Antibody replacements against a YopX domain protein

The target is a YopX protein domain-containing protein from Bacillota: MAKFEWIEFEVTEDIYWDDWGRFVKVFSKGQICKGKLYDDGVIVAESPYYEGISDSVDLSRIKILHDN

The starting antibody Fv, numbered sequentially along each chain, is: VH: EVQLLESGGGLVRPGGSLRLSCAASEFTFRKNVMVWVRQAPGKGLEWVSAISRPLGIPYYADSVKSRFTISRDNSKNTLYLQMNSLRAEDTAVYYCARLERGPHHKDNLWGRGTLVTVSS VL: QSVLTQPPSVSAAPGQKVAVSCSGSSSLDDNYYISWYQQLPGTAPKLLIYDNYRRPSGIPDRFSGSKSGTSATLGITGLQTGDEADYYCGTWDSSRGREVFGGGTRLTVL

Computed backbone of the complex, before any changes:
Amino acid sequence: MAKFEWIEFEVTEDIYWDDWGRFVKVFSKGQICKGKLYDDGVIVAESPYYEGISDSVDLSRIKILHDN
Amino acid sequence: EVQLLESGGGLVRPGGSLRLSCAASEFTFRKNVMVWVRQAPGKGLEWVSAISRPLGIPYYADSVKSRFTISRDNSKNTLYLQMNSLRAEDTAVYYCARLERGPHHKDNLWGRGTLVTVSS
Amino acid sequence: QSVLTQPPSVSAAPGQKVAVSCSGSSSLDDNYYISWYQQLPGTAPKLLIYDNYRRPSGIPDRFSGSKSGTSATLGITGLQTGDEADYYCGTWDSSRGREVFGGGTRLTVL
Repeated sequence: MAKFEWIEFEVTEDIYWDDWGRFVKVFSKGQICKGKLYDDGVIVAESPYYEGISDSVDLSRIKILHDN
Repeated sequence: EVQLLESGGGLVRPGGSLRLSCAASEFTFRKNVMVWVRQAPGKGLEWVSAISRPLGIPYYADSVKSRFTISRDNSKNTLYLQMNSLRAEDTAVYYCARLERGPHHKDNLWGRGTLVTVSS
Repeated sequence: QSVLTQPPSVSAAPGQKVAVSCSGSSSLDDNYYISWYQQLPGTAPKLLIYDNYRRPSGIPDRFSGSKSGTSATLGITGLQTGDEADYYCGTWDSSRGREVFGGGTRLTVL
């Protein structure tokens, strides 16, 4: 099983997912979200607009928040 | 144990109709991509229809478009495939499946299948 | 004209190893994720490998997957007679907007 850690991130640009040729906004700039950071560097997060729907997020459109 | 169970298959004459059901045993069903895949006797897997996420839009293979209708009843955690104007080439085992795209979807899952036979 | 091409059959003796290839057409994105499914005779397909190489819980490590560009390989070592099955690769094809499957490979353990 792939290992992951929970992280928080800030959305720095709107993020869209492809719904079979329809691009759907799933995160908005300024949102603070939780995601799973996997050992391959992929972050998977649930959209605040679509309960229970998760997918990989574009890393260029987020900033990981490191509060130690 | 089994999380997807198809029913409604049977023997039908050409031009007839059948409605397939796929019952999910858990409530994670409603937000996932749900797919119908069929397998004719001795043949491979053929994608038939799906409901997308996040919008829940139905899609169909060209071979079944206008004859088949996929739908979902989230209150019953059940996926349906209405099959009209059936033809001999529709004879197959029909599987309900959860086939998510993208990384880390380790829980893709197949039902046990239900046999549809279209014969004169 | 299949998006995913598999050999129709492979065979090997018990205890040996075998590889099943799955060649993707040039229309596939190099970043696509291949799954492998095992279909034992008379049963439904079962997820064997996801994310090109990852095993779900309960799949023994003698099953392995790899991918290079548009080519993927399922490896099976320590072959057992119970491994006799049809093996399918599958992926999301963004140009078609749907899941696509290889034609399947029948493994015979002799």

All structures and binding outcomes here are computed predictions, not laboratory measurements.

True or false: heavy-chain P54Q with light-chain R54N strengthens predicted binding over the starting design, our first template.

Result: False; predicted binding gets much weaker. Heavy-chain Pro54, in CDR-H2, rests against target Asp19, Val24, Tyr50 and Ile53, a largely nonpolar patch that may suit glutamine poorly. Light-chain Arg54 forms salt bridges with target Asp39 and Asp40, which neutral asparagine cannot do. The variant has no reliable bound structure, and either replacement could be responsible.

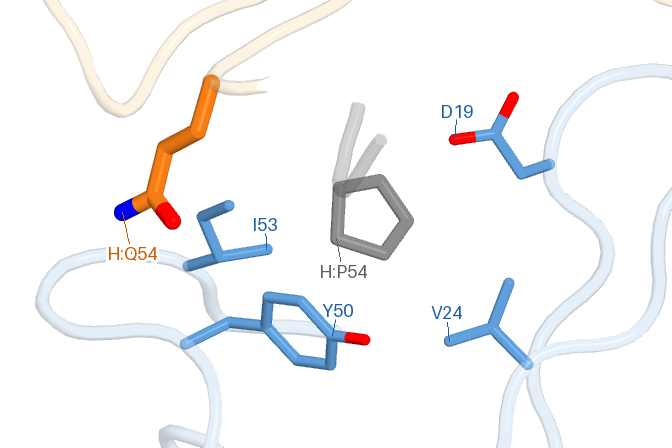
Heavy-chain P54Q, overlaid on the template's pose, by target Asp19, Val24, Tyr50 and Ile53, with the old side chain gray, the new one orange and target residues blue. Throughout, dashed lines are the polar contacts of just the one model drawn; the text follows the consensus of the predictions, so the two can differ.

Does heavy-chain Y59D/G102N compromise predicted binding relative to the template?

Result: Yes, severely. Heavy-chain Tyr59 lies against target Trp20 and hydrogen-bonds to target Arg22, while heavy-chain Gly102 in CDR-H3 only grazes target Asp55. Aspartate may be too polar a neighbor for tryptophan, or asparagine may strain the loop, but the variant's placement is too uncertain to tell.

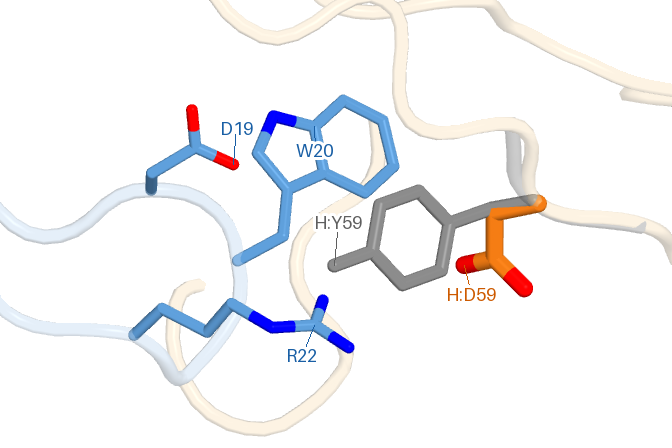
Heavy-chain Y59D, overlaid on the template's pose, near target Asp19, Trp20 and Arg22.

Is heavy-chain S52N with light-chain R54I predicted to let the binder engage the target more strongly?

Result: No, far less strongly, and no dependable pose emerges. Heavy-chain Ser52 hydrogen-bonds to target Asp19 right beside target Trp20, where a larger side chain may not fit. The light-chain salt bridges are also removed again, so the cause remains open.

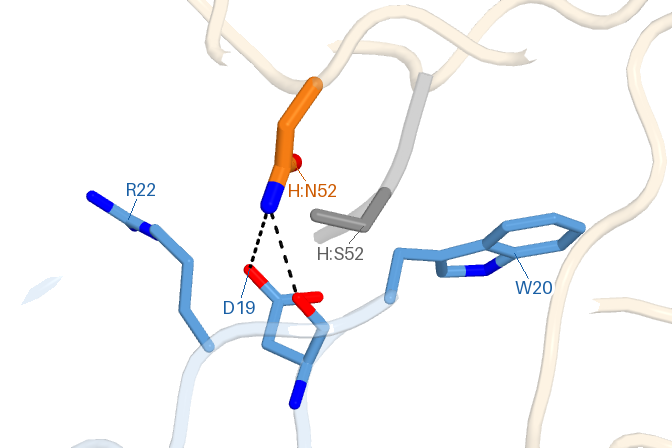
Heavy-chain S52N near target Asp19, Trp20 and Arg22.

How would heavy-chain H104T with light-chain G97Y change the modelled interaction?

Result: It would weaken it. Heavy-chain His104 in CDR-H3 sits against target Tyr38, Val42 and Val44 and hydrogen-bonds to target Asp40, a span that threonine is probably too short to cover. Light-chain Gly97 in CDR-L3 just brushes target Trp20, and tyrosine could crowd it. Both ideas are inferences, since the variant cannot be placed reliably.

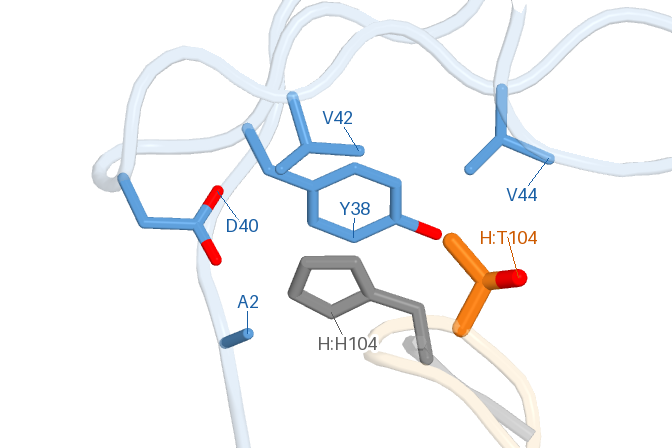
Heavy-chain H104T, overlaid on the template's pose, near target Tyr38, Asp40, Val42 and Val44.

Relative to the template, would heavy-chain P54G/L55R be expected to raise or lower binding?

Result: Lower it, most likely by a lot. Heavy-chain Leu55 contacts target Asp19, Arg22 and Val24, and its backbone hydrogen-bonds to that aspartate. Arginine would bring a positive charge near the target's own Arg22, while glycine would strip the neighboring position of its nonpolar surface. No trustworthy pose shows which matters more.

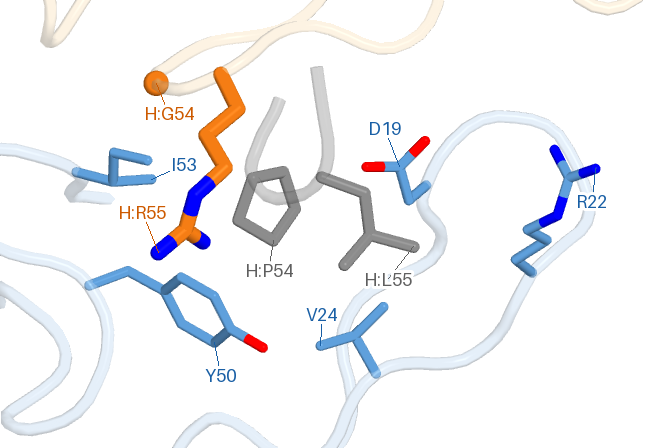
Heavy-chain P54G/L55R, overlaid on the template's pose, near target Asp19, Arg22, Val24, Tyr50 and Ile53.

True or false: heavy-chain Y59H alone strengthens predicted binding.

Result: False; predicted binding gets much weaker, and the pose becomes uncertain. Here the loss belongs to a single position. Histidine keeps a ring, but this more polar one apparently cannot reproduce tyrosine's fit against target Trp20 and Arg22 in this template.

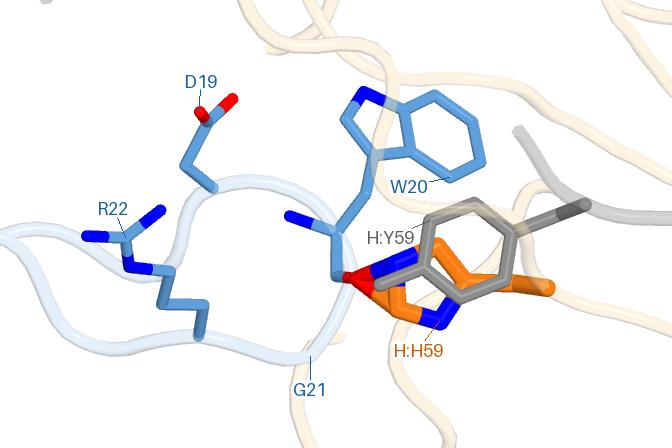
Heavy-chain Y59H near target Asp19, Trp20, Gly21 and Arg22.

Does heavy-chain I57N/Y59E compromise predicted binding?

Result: Yes, it does. Heavy-chain Ile57 leans on target Arg22, and both replacements trade largely nonpolar surface for polar groups. Glutamate could in principle pair with that arginine, but no settled pose supports this. The target's nearby Asp19 may also make an added acid unwelcome.

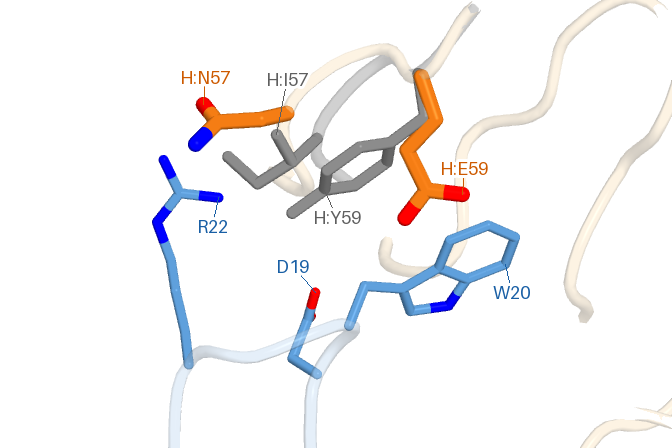
Heavy-chain I57N/Y59E, overlaid on the template's pose, near target Asp19, Trp20 and Arg22.

Is heavy-chain P103S/H104S predicted to let the binder engage the target more strongly?

Result: No, far less strongly. Heavy-chain Pro103 touches target Ser56, and heavy-chain His104 covers the patch around target Tyr38. Two serines offer little surface for that patch and may loosen CDR-H3, although the variant yields no credible complex to check.

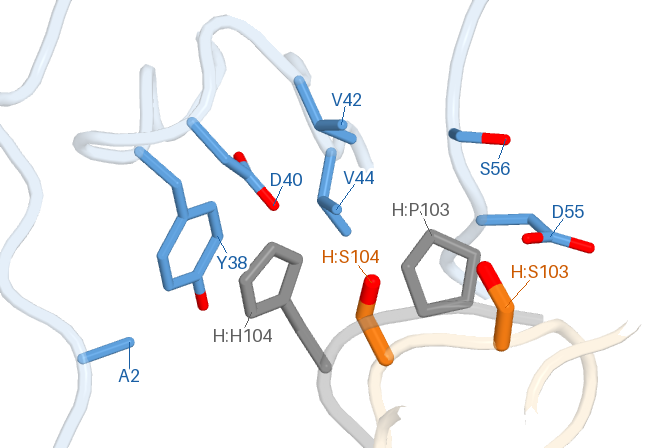
Heavy-chain P103S/H104S, overlaid on the template's pose, near target Tyr38, Asp40, Val42, Val44 and Ser56.

How would heavy-chain P54I with light-chain G97A change the modelled interaction?

Result: It would strengthen it greatly, and this variant becomes the template. Heavy-chain Ile54 keeps proline's contacts with target Asp19, Val24, Tyr50 and Ile53 and also reaches target Trp17. It gains a backbone hydrogen bond to target Asp19, plausibly because isoleucine has the backbone NH that proline lacks. Light-chain Ala97 makes a backbone hydrogen bond to target Trp20, which glycine only brushed.

The surroundings adjust too. Heavy-chain Val33 and Val35 now meet target Trp20, and heavy-chain Ser52 shifts its packing from that ring to target Asp19. Heavy-chain Arg53 and Leu55 lose touch with target Ile53 and Arg22, respectively. Both replacements add contacts, so the credit cannot be divided.

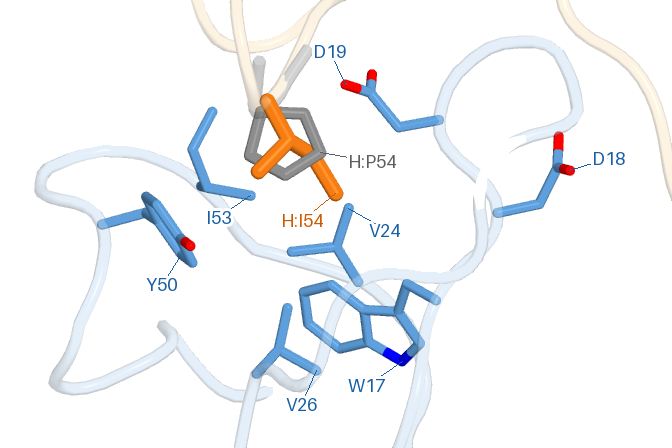
Heavy-chain P54I among target Trp17, Asp19, Val24, Tyr50 and Ile53.

Relative to this new template, would heavy-chain L55I be expected to raise or lower binding?

Result: Lower it, most likely. Isoleucine keeps the backbone hydrogen bond to target Asp19 and the contact with target Val24, but loses leucine's contact with target Tyr50. The hydrogen bond from light-chain Ala97 to target Trp20 also disappears. The two side chains are the same size, so shape seems to matter here.

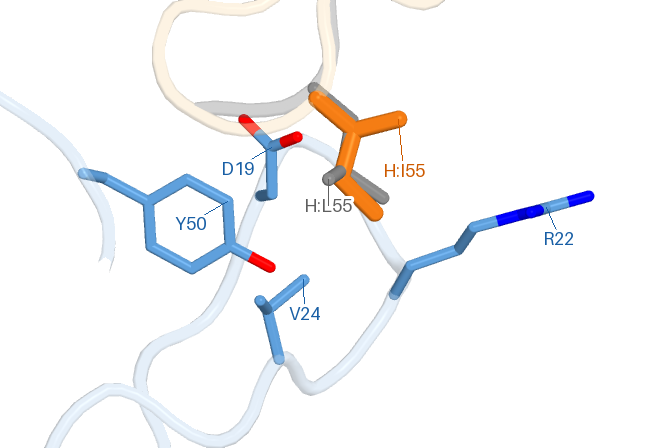
Heavy-chain L55I near target Asp19, Arg22, Val24 and Tyr50.

True or false: heavy-chain V33T strengthens predicted binding.

Result: True, predicted binding improves, and Thr33 joins the template. This CDR-H1 position lies against target Trp20 with either residue. Elsewhere, heavy-chain His104 regains contact with target Val42, while heavy-chain Ile54 loses target Trp17. Threonine keeps valine's branched shape and adds a hydroxyl, but no new hydrogen bond to the target appears, so the contacts do not clearly explain the gain.

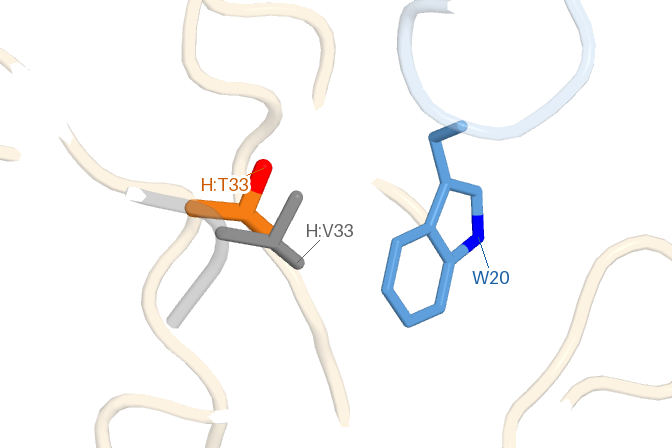
Heavy-chain V33T beside target Trp20.

Does heavy-chain P103S on its own compromise predicted binding?

Result: No, it roughly matches the template, which keeps its proline. Proline now only skims target Val42, and serine only skims target Asp55, so little is traded. This suggests that the earlier double-serine loss owed more to replacing heavy-chain His104, though the template has since changed.

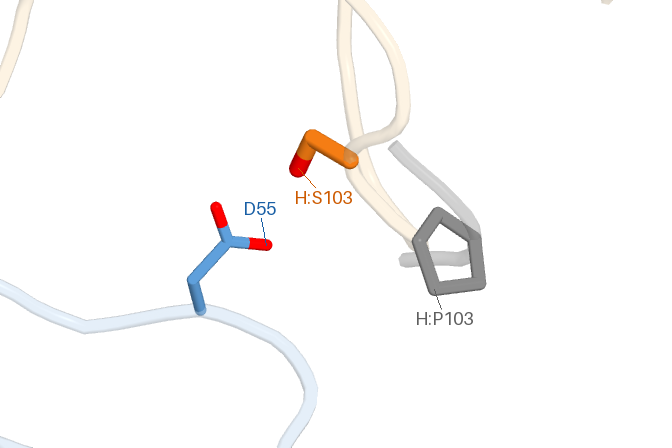
Heavy-chain P103S near target Asp55, with the template overlaid on the variant's pose.

Is heavy-chain R53H/I54L predicted to let the binder engage the target more strongly?

Result: No, far less strongly. Heavy-chain Arg53 forms a salt bridge with target Asp55 and hydrogen-bonds to the backbone of target Ser54, while its own backbone bonds to target Asp19. Histidine is shorter and mostly neutral, so it probably loses the salt bridge. Leucine may also fit the patch at target Val24, Tyr50 and Ile53 less well than isoleucine. With the pose unresolved, neither can be singled out.

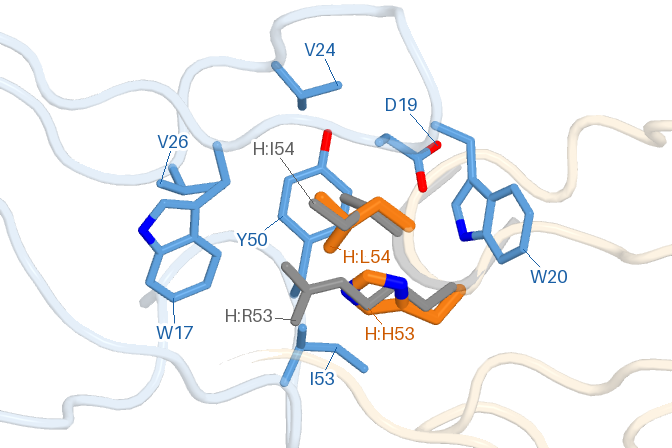
Heavy-chain R53H/I54L near target Trp17, Asp19, Val24, Tyr50 and Ile53.

How would heavy-chain K31H/Y59T change the modelled interaction?

Result: It likely wouldn't change its strength, and the template stays. Heavy-chain Lys31 touches only target Gly52, whereas histidine also reaches target Glu51 and Ile53 and hydrogen-bonds to the glutamate's backbone. Heavy-chain Thr59 stays against target Trp20 and hydrogen-bonds to it instead of target Arg22. Light-chain Trp92 gains a hydrogen bond to target Asp18, and heavy-chain Leu55 loses target Tyr50. Gains and losses may cancel, but in this setting heavy-chain position 59 can evidently do without a ring.

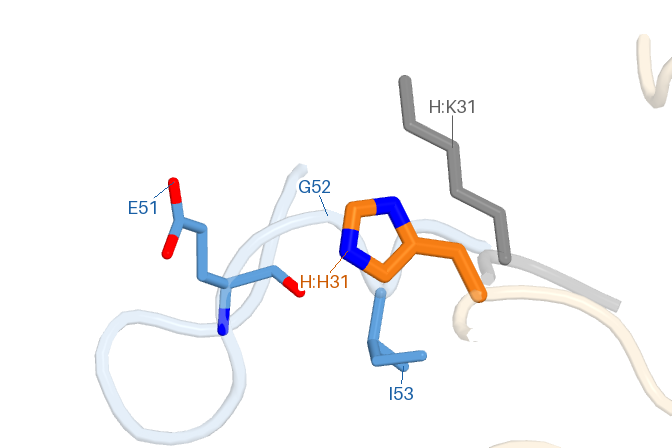
Heavy-chain K31H near target Glu51, Gly52 and Ile53.

Relative to the template, would heavy-chain R101L with light-chain W92F be expected to raise or lower binding?

Result: Raise it, most likely, and both replacements are carried forward. Light-chain Trp92 in CDR-L3 contacts target Trp20, and the smaller phenylalanine touches target Gly21 as well, perhaps by settling closer to that turn. Heavy-chain position 101 has no persistent target contact as either arginine or leucine, yet nearby heavy-chain Pro103 gains contact with target Val44. An indirect effect through CDR-H3 is therefore also possible.

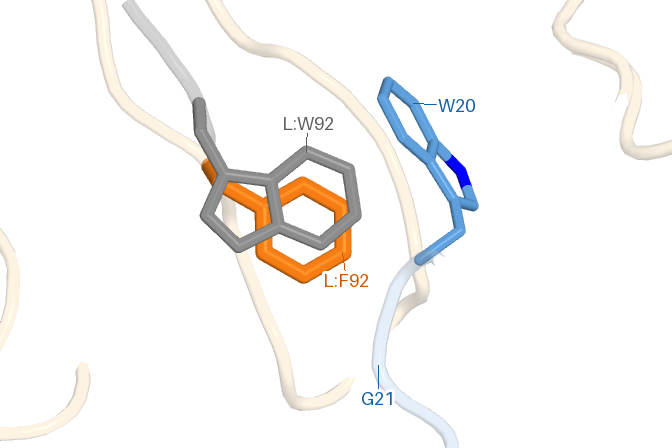
Light-chain W92F beside target Trp20 and Gly21.

True or false: heavy-chain L55F strengthens predicted binding.

Result: False; predicted binding gets weaker. Phenylalanine keeps leucine's backbone hydrogen bond to target Asp19 and its contacts with target Val24 and Tyr50, but heavy-chain Pro103 slips off target Val44. The local contacts do not explain the loss, though the bulkier ring may nudge the whole binder.

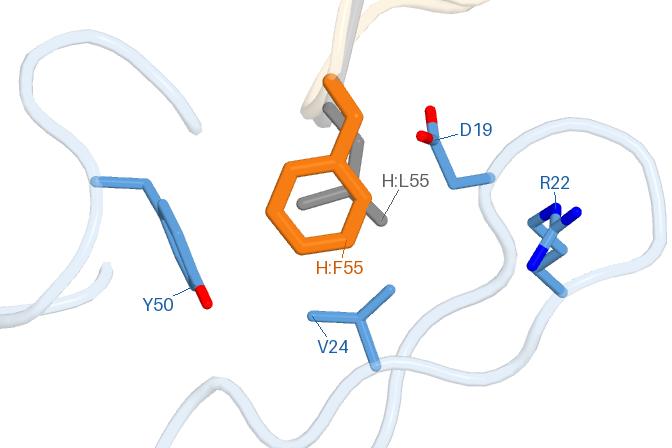
Heavy-chain L55F near target Asp19, Arg22, Val24 and Tyr50.

The best design overall carries heavy-chain V33T/P54I/R101L and light-chain W92F/G97A. It is predicted to bind far better than the start, with a confidently modelled interface: VH: EVQLLESGGGLVRPGGSLRLSCAASEFTFRKNTMVWVRQAPGKGLEWVSAISRILGIPYYADSVKSRFTISRDNSKNTLYLQMNSLRAEDTAVYYCARLELGPHHKDNLWGRGTLVTVSS VL: QSVLTQPPSVSAAPGQKVAVSCSGSSSLDDNYYISWYQQLPGTAPKLLIYDNYRRPSGIPDRFSGSKSGTSATLGITGLQTGDEADYYCGTFDSSRAREVFGGGTRLTVL

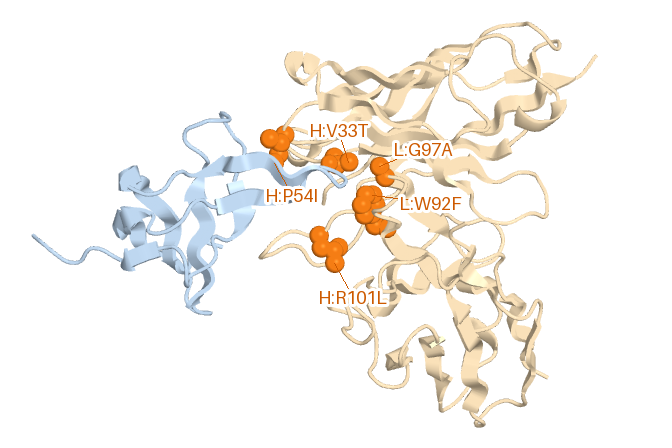
The final complex, with the target pale blue, the binder pale orange and side chains that differ from the start as orange spheres.

The predictions favor a binder that surrounds target Trp20 with a mix of aromatic and small side chains. These are heavy-chain Thr33, Val35, Trp47, Ala50 and Tyr59 and light-chain Phe92, with a backbone hydrogen bond from light-chain Ala97. Target Asp19 is held by heavy-chain Ser52 and the backbone of heavy-chain residues 53 to 55. Beside it, the patch at target Val24, Tyr50 and Ile53 favors aliphatic side chains of particular shapes: isoleucine at heavy-chain 54 and leucine at 55. Heavy-chain Arg53 supplies a positive charge for target Asp55, and heavy-chain His104 combines a ring for target Tyr38 and Val42 with a hydrogen bond to target Asp40.

The predictions disfavor isoleucine or phenylalanine at heavy-chain 55 and, at least in the starting template, histidine at heavy-chain 59. On the weaker evidence of paired replacements, they also argue against acids at heavy-chain 59, glutamine or glycine at 54, small residues at 104, and giving up heavy-chain Ser52 or Arg53. Heavy-chain 103 appears more tolerant, and heavy-chain Glu100 remains an untested concern because it sits close to the like-charged target Asp18.